Q: The target is a calponin-homology (CH) domain-containing protein from Cellia: MATSTSTMADELWRDCAAWLTRCKIIPNDHRANHPDSDIKVLATILRDGVLLCNLINLFDPSSFDKRDFNRKPQMAHFLCIQNIKLFLETCKNVFGMKEADLFEPTMLYDLTNFHRVLLTLSKLSTCRKVQTTHIP

The starting nanobody is: EVQLVESGGGLVQPGGSLRLSCVGSGRTLAYFTTGWYRQAPGQEPEFLARIYANGTERYADSVKGRFTISRDLAKSTVYLQMDYLKPEDTAVYYCNARLGFGRPDAWGQGTQVTVSS

Computed backbone of the complex, before any changes:
Amino acid sequence: MATSTSTMADELWRDCAAWLTRCKIIPNDHRANHPDSDIKVLATILRDGVLLCNLINLFDPSSFDKRDFNRKPQMAHFLCIQNIKLFLETCKNVFGMKEADLFEPTMLYDLTNFHRVLLTLSKLSTCRKVQTTHIP
Amino acid sequence: EVQLVESGGGLVQPGGSLRLSCVGSGRTLAYFTTGWYRQAPGQEPEFLARIYANGTERYADSVKGRFTISRDLAKSTVYLQMDYLKPEDTAVYYCNARLGFGRPDAWGQGTQVTVSS
């Protein structure tokens, strides 16, 4: 039996979009789920950190102080970066992820390395707290 | 857990057609990217086709135009229609599913396809 060699070249961002859909972070009919969508659509919707914070709130509602979460940053640089930092700090402190599993906020906000963001989300999806959440 | 069971393999003459089926447990096909690989003796596994959860299909260049992936979500089944079969298509064909973009894939047991006179 050969094992799959899943890589970013295999459009793994589509699997990420499907995962976010199963988590109800985005709806089934979201543009990121359209056949003619591309990786930049997914990257762009994550840039303000709101969906990322919604995701960790889903997995552990007590994981961070909601007053630190900017629900409507409207692409203001400081507010978006603050959300992304909140997500990353929570991944480390609550979900036990190591620094090597994380990305720098500018890799997402400036879209300089969205691949690292996908790797972080991939690792998060395997964490114990996430695995015990009932996601269909 | 996720279970995948292939069927439809067999002996077929060159130029013939064969349809492979893969039945997945529960809602596997609706949730996960599924696809087909094959492996001939002494060779590395070869990707053939996949269908993403949103229905997008992708094919290896070696089989474009001859192989078609499809699925029936109501029957929890993904198919590989293989047309214009050649002796070099002889291999064990495997169904697989990506269970998450950071988890090992799930694999079926394989089904033998032999293309010979």

A: All structures and binding outcomes here are computed predictions rather than measurements.

Q: Numbering each chain sequentially, what happens with nanobody mutations Y31H and R98F?

A: Y31 in CDR1 lies against target R22 and P136, its backbone hydrogen-bonding to R22. R98 in CDR3 forms salt bridges with target D10 and D15. The pair is predicted to impair binding severely, leaving no reliable pose. Removing a positive charge from between acidic residues is a plausible cause.

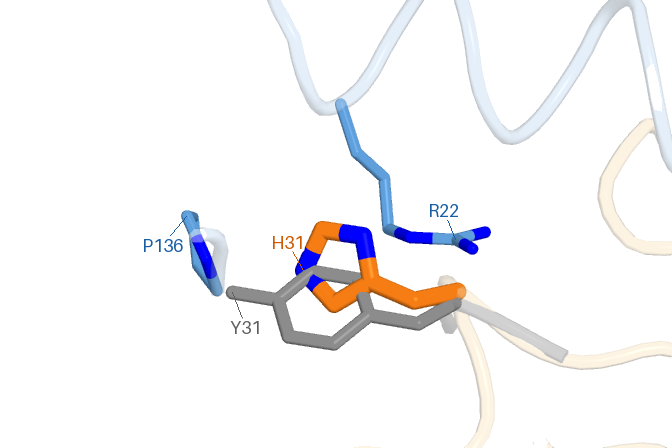
Y31H near target R22 and P136, overlaid on the baseline pose, with the old side chain gray, the new one orange and target residues blue. Dashes in these pictures mark polar contacts in a single prediction; only those that persist from model to model count as bonds in the text.

Q: What about Y52S, R58N and G102R?

A: In CDR2, Y52 rests on target E11 and R14 and hydrogen-bonds to the D10 backbone, while R58 pairs with E11. The backbone of CDR3's G102 bonds to target S122. These mutations are expected to hurt badly. No convincing complex forms, perhaps because serine and asparagine are too short to maintain the CDR2 contacts.

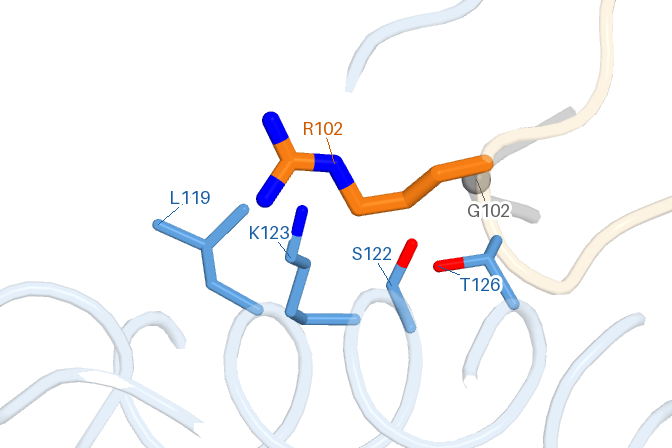
G102R overlaid on the baseline pose, near target L119, S122, K123 and T126.

Q: How does Y31T, R50Y and G102L fare?

A: Besides Y31's contact with target R22 and G102's with S122, this changes CDR2's R50, which forms a salt bridge with target D10. The mutant is predicted to impair binding greatly, and its placement is uncertain. Tyrosine cannot replace arginine's charge, and leucine may restrict the loop where glycine was flexible.

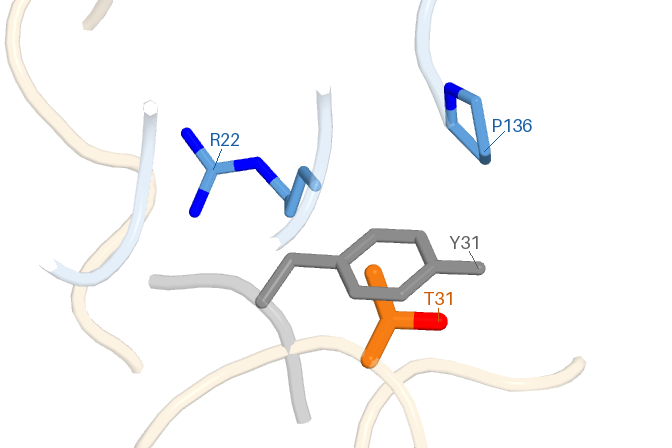
Y31T with target R22 and P136.

Q: And F32L with F101L?

A: F32 in CDR1 touches target R22. F101 in CDR3 nestles among target D15, C16, W19, L121 and S122. Swapping both is expected to hurt considerably, with no dependable pose. Leucine is still hydrophobic, but may cover this helical surface less well than a broad ring.

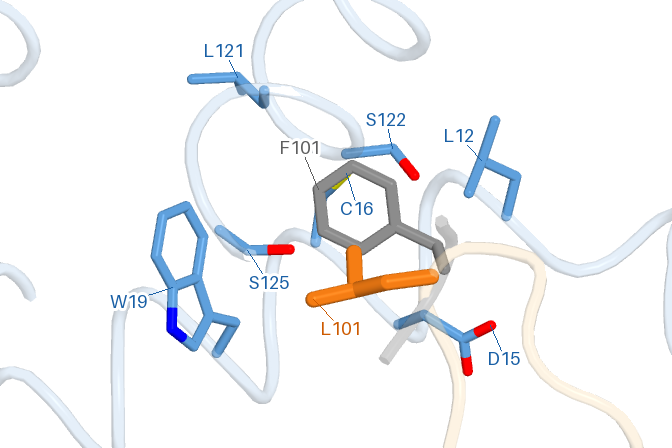
F101L among target L12, D15, C16, W19, L121, S122 and S125.

Q: What if R98F is paired with D105Q?

A: R98 bridges to target D10 and D15, whereas D105 in CDR3 has no lasting contact. Together they are predicted to impair binding sharply. The nanobody finds no clear position, and suspicion again falls on losing R98, though that mutation is not isolated.

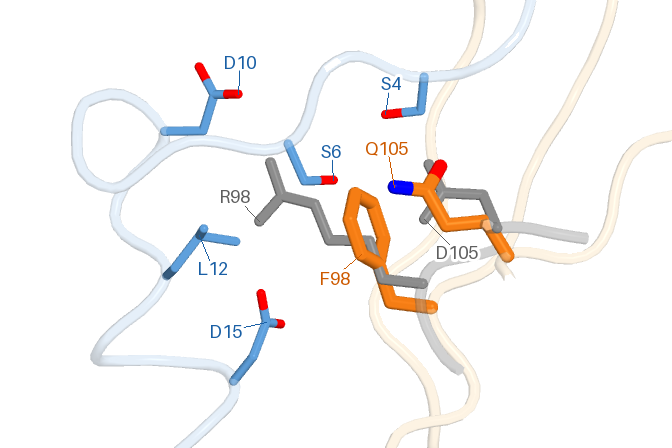
R98F and D105Q overlaid on the baseline pose, near target S4, S6, D10, L12 and D15.

Q: What do Y31D, Y52T and L99R do?

A: Y31 covers target R22 and P136, Y52 covers E11 and R14, and CDR3's L99 makes no consistent contact. The combination is expected to hurt greatly. No trustworthy pose emerges, possibly because both tyrosines supply packing surface that small polar residues lack.

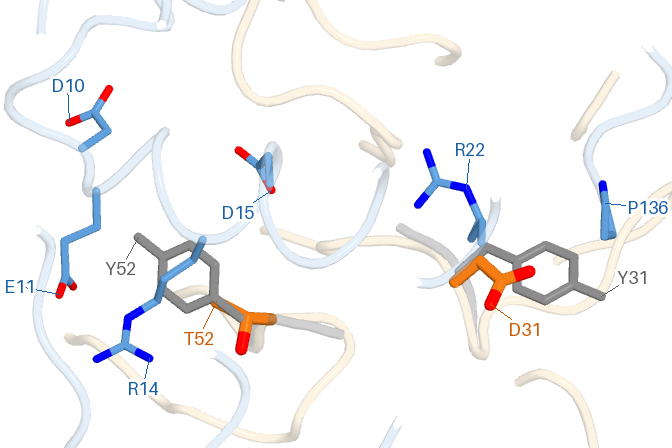
Y52T and Y31D overlaid on the baseline pose, near target D10, E11, R14, D15, R22 and P136.

Q: Suppose Y31D comes with R58T?

A: Y31 leans on target R22 and P136. R58 pairs with target E11 but also sits near the similarly charged R14. This mutant is predicted to impair binding, and its pose is unresolved. Aspartate might attract R22 and threonine might relieve repulsion, but apparently neither repays the lost ring and salt bridge.

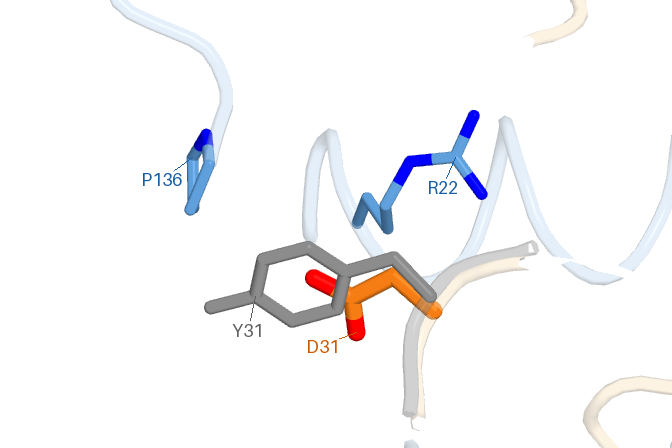
Y31D overlaid on the baseline pose, beside target R22 and P136.

Q: What about R50N, Y52H and R98Y?

A: All three original residues engage target D10, the arginines through salt bridges and Y52 through its backbone. Replacing them is expected to hurt severely. No credible arrangement remains, probably because the acidic patch loses much of its countercharge.

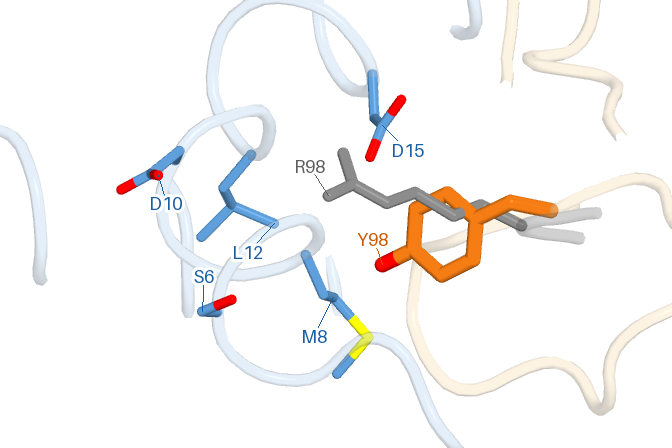
R98Y near target S6, M8, D10, L12 and D15.

Q: How about G100L, R103A and P104A?

A: Of these CDR3 residues, only R103 steadily touches the target, at T126. The mutant is predicted to improve binding and becomes the baseline. The pose shifts, and L100 settles against target D15, C16, W19 and S122, while neither alanine makes steady contact. Nanobody T56 gains a hydrogen bond to target R14, Y52 rearranges its bonds, and Y31 and R98 lose their hydrogen bonds to target R22 and D10. Added hydrophobic packing may explain the gain, but the three mutations share the credit.

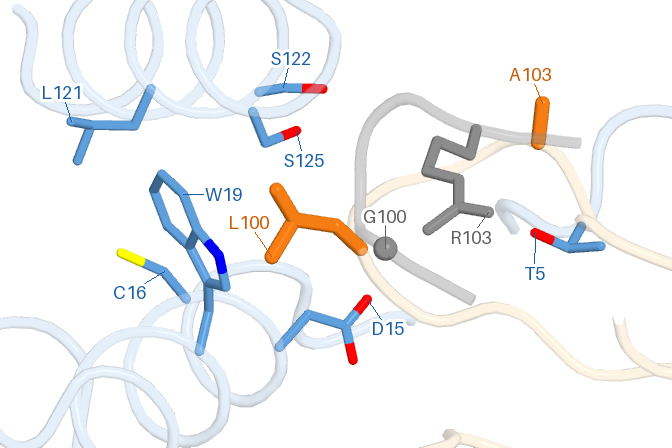
G100L and R103A with target T5, D15, C16, W19, L121, S122 and S125.

Q: From there, what do T33I and Y52Q do?

A: T33 in CDR1 hydrogen-bonds to target D15. Y52 now bonds to target D10 and the E11 backbone, while lying on E11 and R14. The pair is expected to hurt badly, and no pose is well supported. Isoleucine lacks a hydroxyl and glutamine lacks a ring, so either loss could matter.

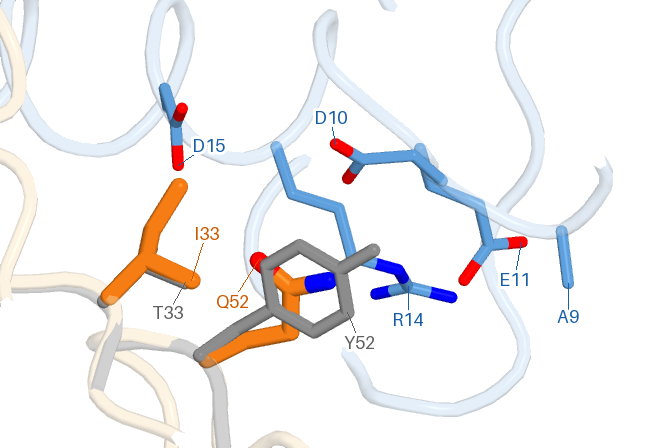
Y52Q and T33I overlaid on the baseline pose, near target A9, D10, E11, R14 and D15.

Q: And R58L with L99Y?

A: R58 holds its salt bridge to target E11, and L99 now touches target R22. These mutations are predicted to impair binding substantially. In a shifted pose, L58 only grazes target E11, and Y99 brushes S125, Q131, I135 and P136. Firm contacts seem to have been traded for glancing ones.

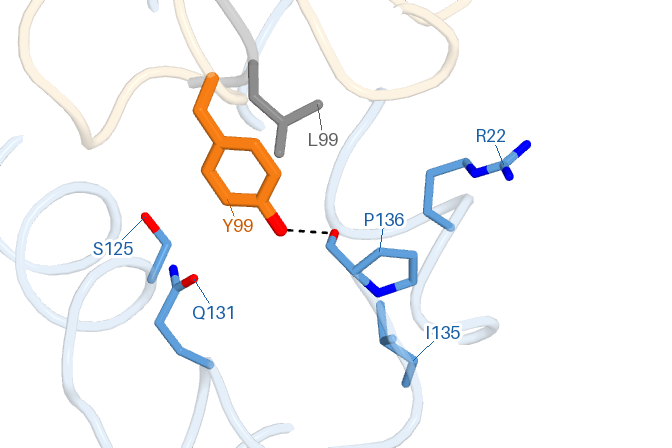
L99Y near target R22, S125, Q131, I135 and P136.

Q: What happens with N54M and F101S?

A: N54 in CDR2 hydrogen-bonds to the backbone of target N33, and F101 now lies on target L12, L118 and S122. The changes are expected to hurt greatly. The nanobody docks differently: S101 loses contact, and M54 occupies target L12, D15, C16, W19, L121 and S122. This patch apparently attracts a hydrophobic side chain even at the cost of the earlier arrangement.

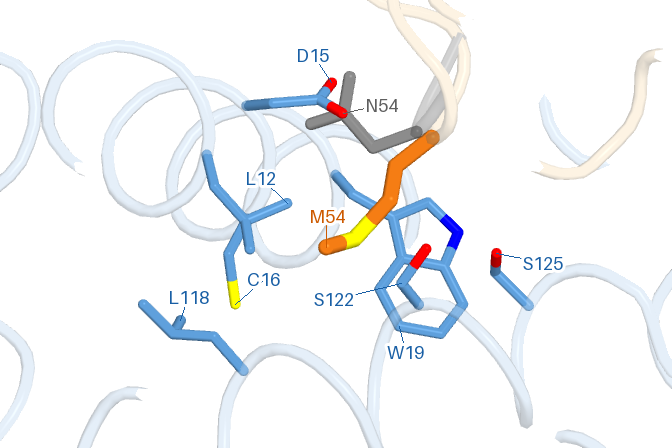
N54M near target L12, D15, C16, W19, L118, S122 and S125, with the old binder overlaid on the new pose.

Q: What about F32Y and A53T?

A: In this baseline F32 has no steady contact, and CDR2's A53 just skims target A18. The pair is expected to help, and is carried forward as the baseline. Y32 still stays clear and T53 still skims A18, so their own contacts do not explain the gain. The pose shifts, bringing framework Y37 onto target T5 and F101 onto W19, while Y52 loses its bond to target D10 and L100 leaves D15.

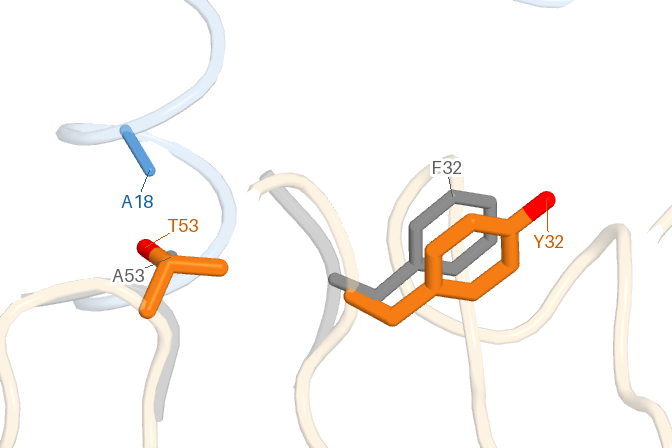
A53T and F32Y, with target A18.

Q: How do Y31D and R58T fare on this baseline?

A: Y31 still rests on target R22 and P136, and R58 still pairs with E11. Here the pair is predicted to impair binding severely. Again no reliable pose appears, suggesting that at least one of these side chains remains important.

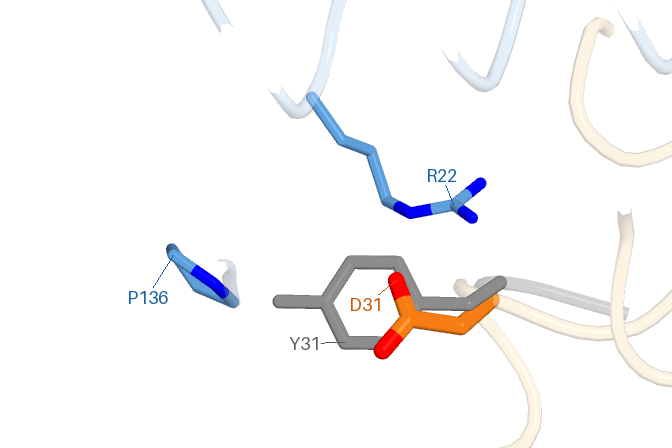
Y31D beside target R22 and P136.

Q: What about R98K with G102L?

A: R98 bridges to target D10 and D15 and now bonds to the T5 backbone, while G102 lightly touches target S6 and D15. The mutant is expected to hurt a great deal, and cannot be placed with confidence. Lysine keeps the charge but may not reproduce arginine's spread of hydrogen bonds. Alternatively, leucine may crowd the loop.

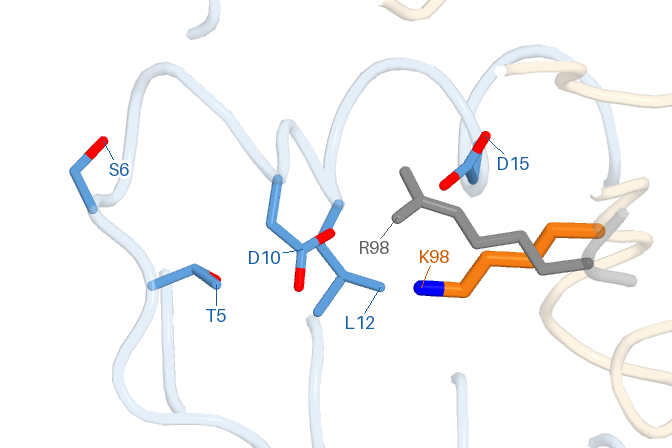
R98K near target T5, S6, D10, L12 and D15.

Q: And T56V, R58T and D105A?

A: T56 in CDR2 hydrogen-bonds to target R14, R58 pairs with E11, and D105 now bonds to target T5. Changing all three is predicted to impair binding heavily. The pose slides: V56 lies on target R14 and P35 without the hydrogen bond, T58 scarcely reaches E11 and R14, and A105 loses contact. New packing by nanobody Y52 on target D15 and N54 on A18 apparently cannot offset the polar losses.

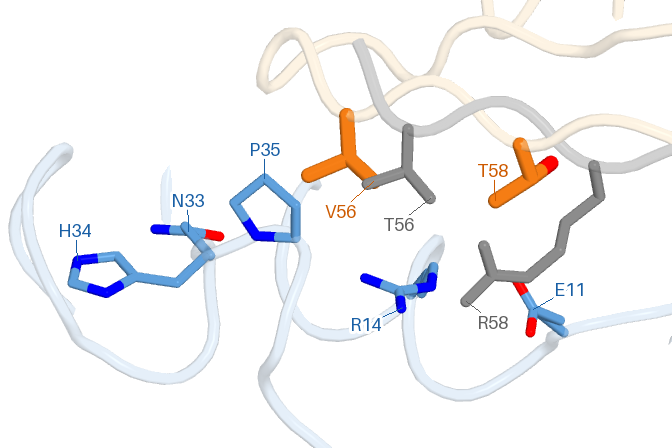
T56V and R58T near target E11, R14, N33, H34 and P35.

Q: Which design comes out best overall?

A: The one carrying F32Y, A53T, G100L, R103A and P104A. It is predicted to improve binding greatly over the start, with moderate confidence in its interface.

Its sequence is: EVQLVESGGGLVQPGGSLRLSCVGSGRTLAYYTTGWYRQAPGQEPEFLARIYTNGTERYADSVKGRFTISRDLAKSTVYLQMDYLKPEDTAVYYCNARLLFGAADAWGQGTQVTVSS

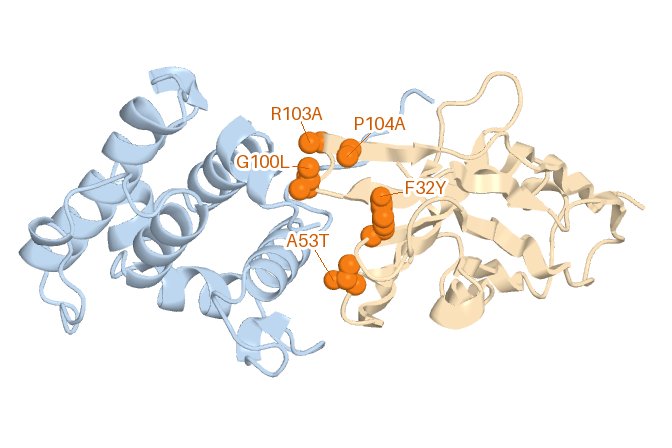
The whole final complex, with the target pale blue, the nanobody pale orange and side chains that differ from the start as orange spheres.

Q: What does this target want from a binder?

A: The predictions favor arginines at nanobody positions 50, 58 and 98, facing target D10, E11 and D15. They favor large hydrophobic side chains in CDR3, with F101 on the patch around target C16, W19 and L121, and L100 as part of a helpful set. Tyrosines at 31 and 52 cover target R22 and R14, while polar T33, N54, T56 and D105 hydrogen-bond to target D15, N33, R14 and T5. Framework residues, including Y37 and W107, rest on the target's N-terminus.

The predictions argue against removing those arginines, shrinking the contacting rings, stripping the hydrogen-bonding groups or putting bulk at G102. Both gains come from changing residues with little or no target contact. Since every mutant combines mutations, each single-position preference remains an inference.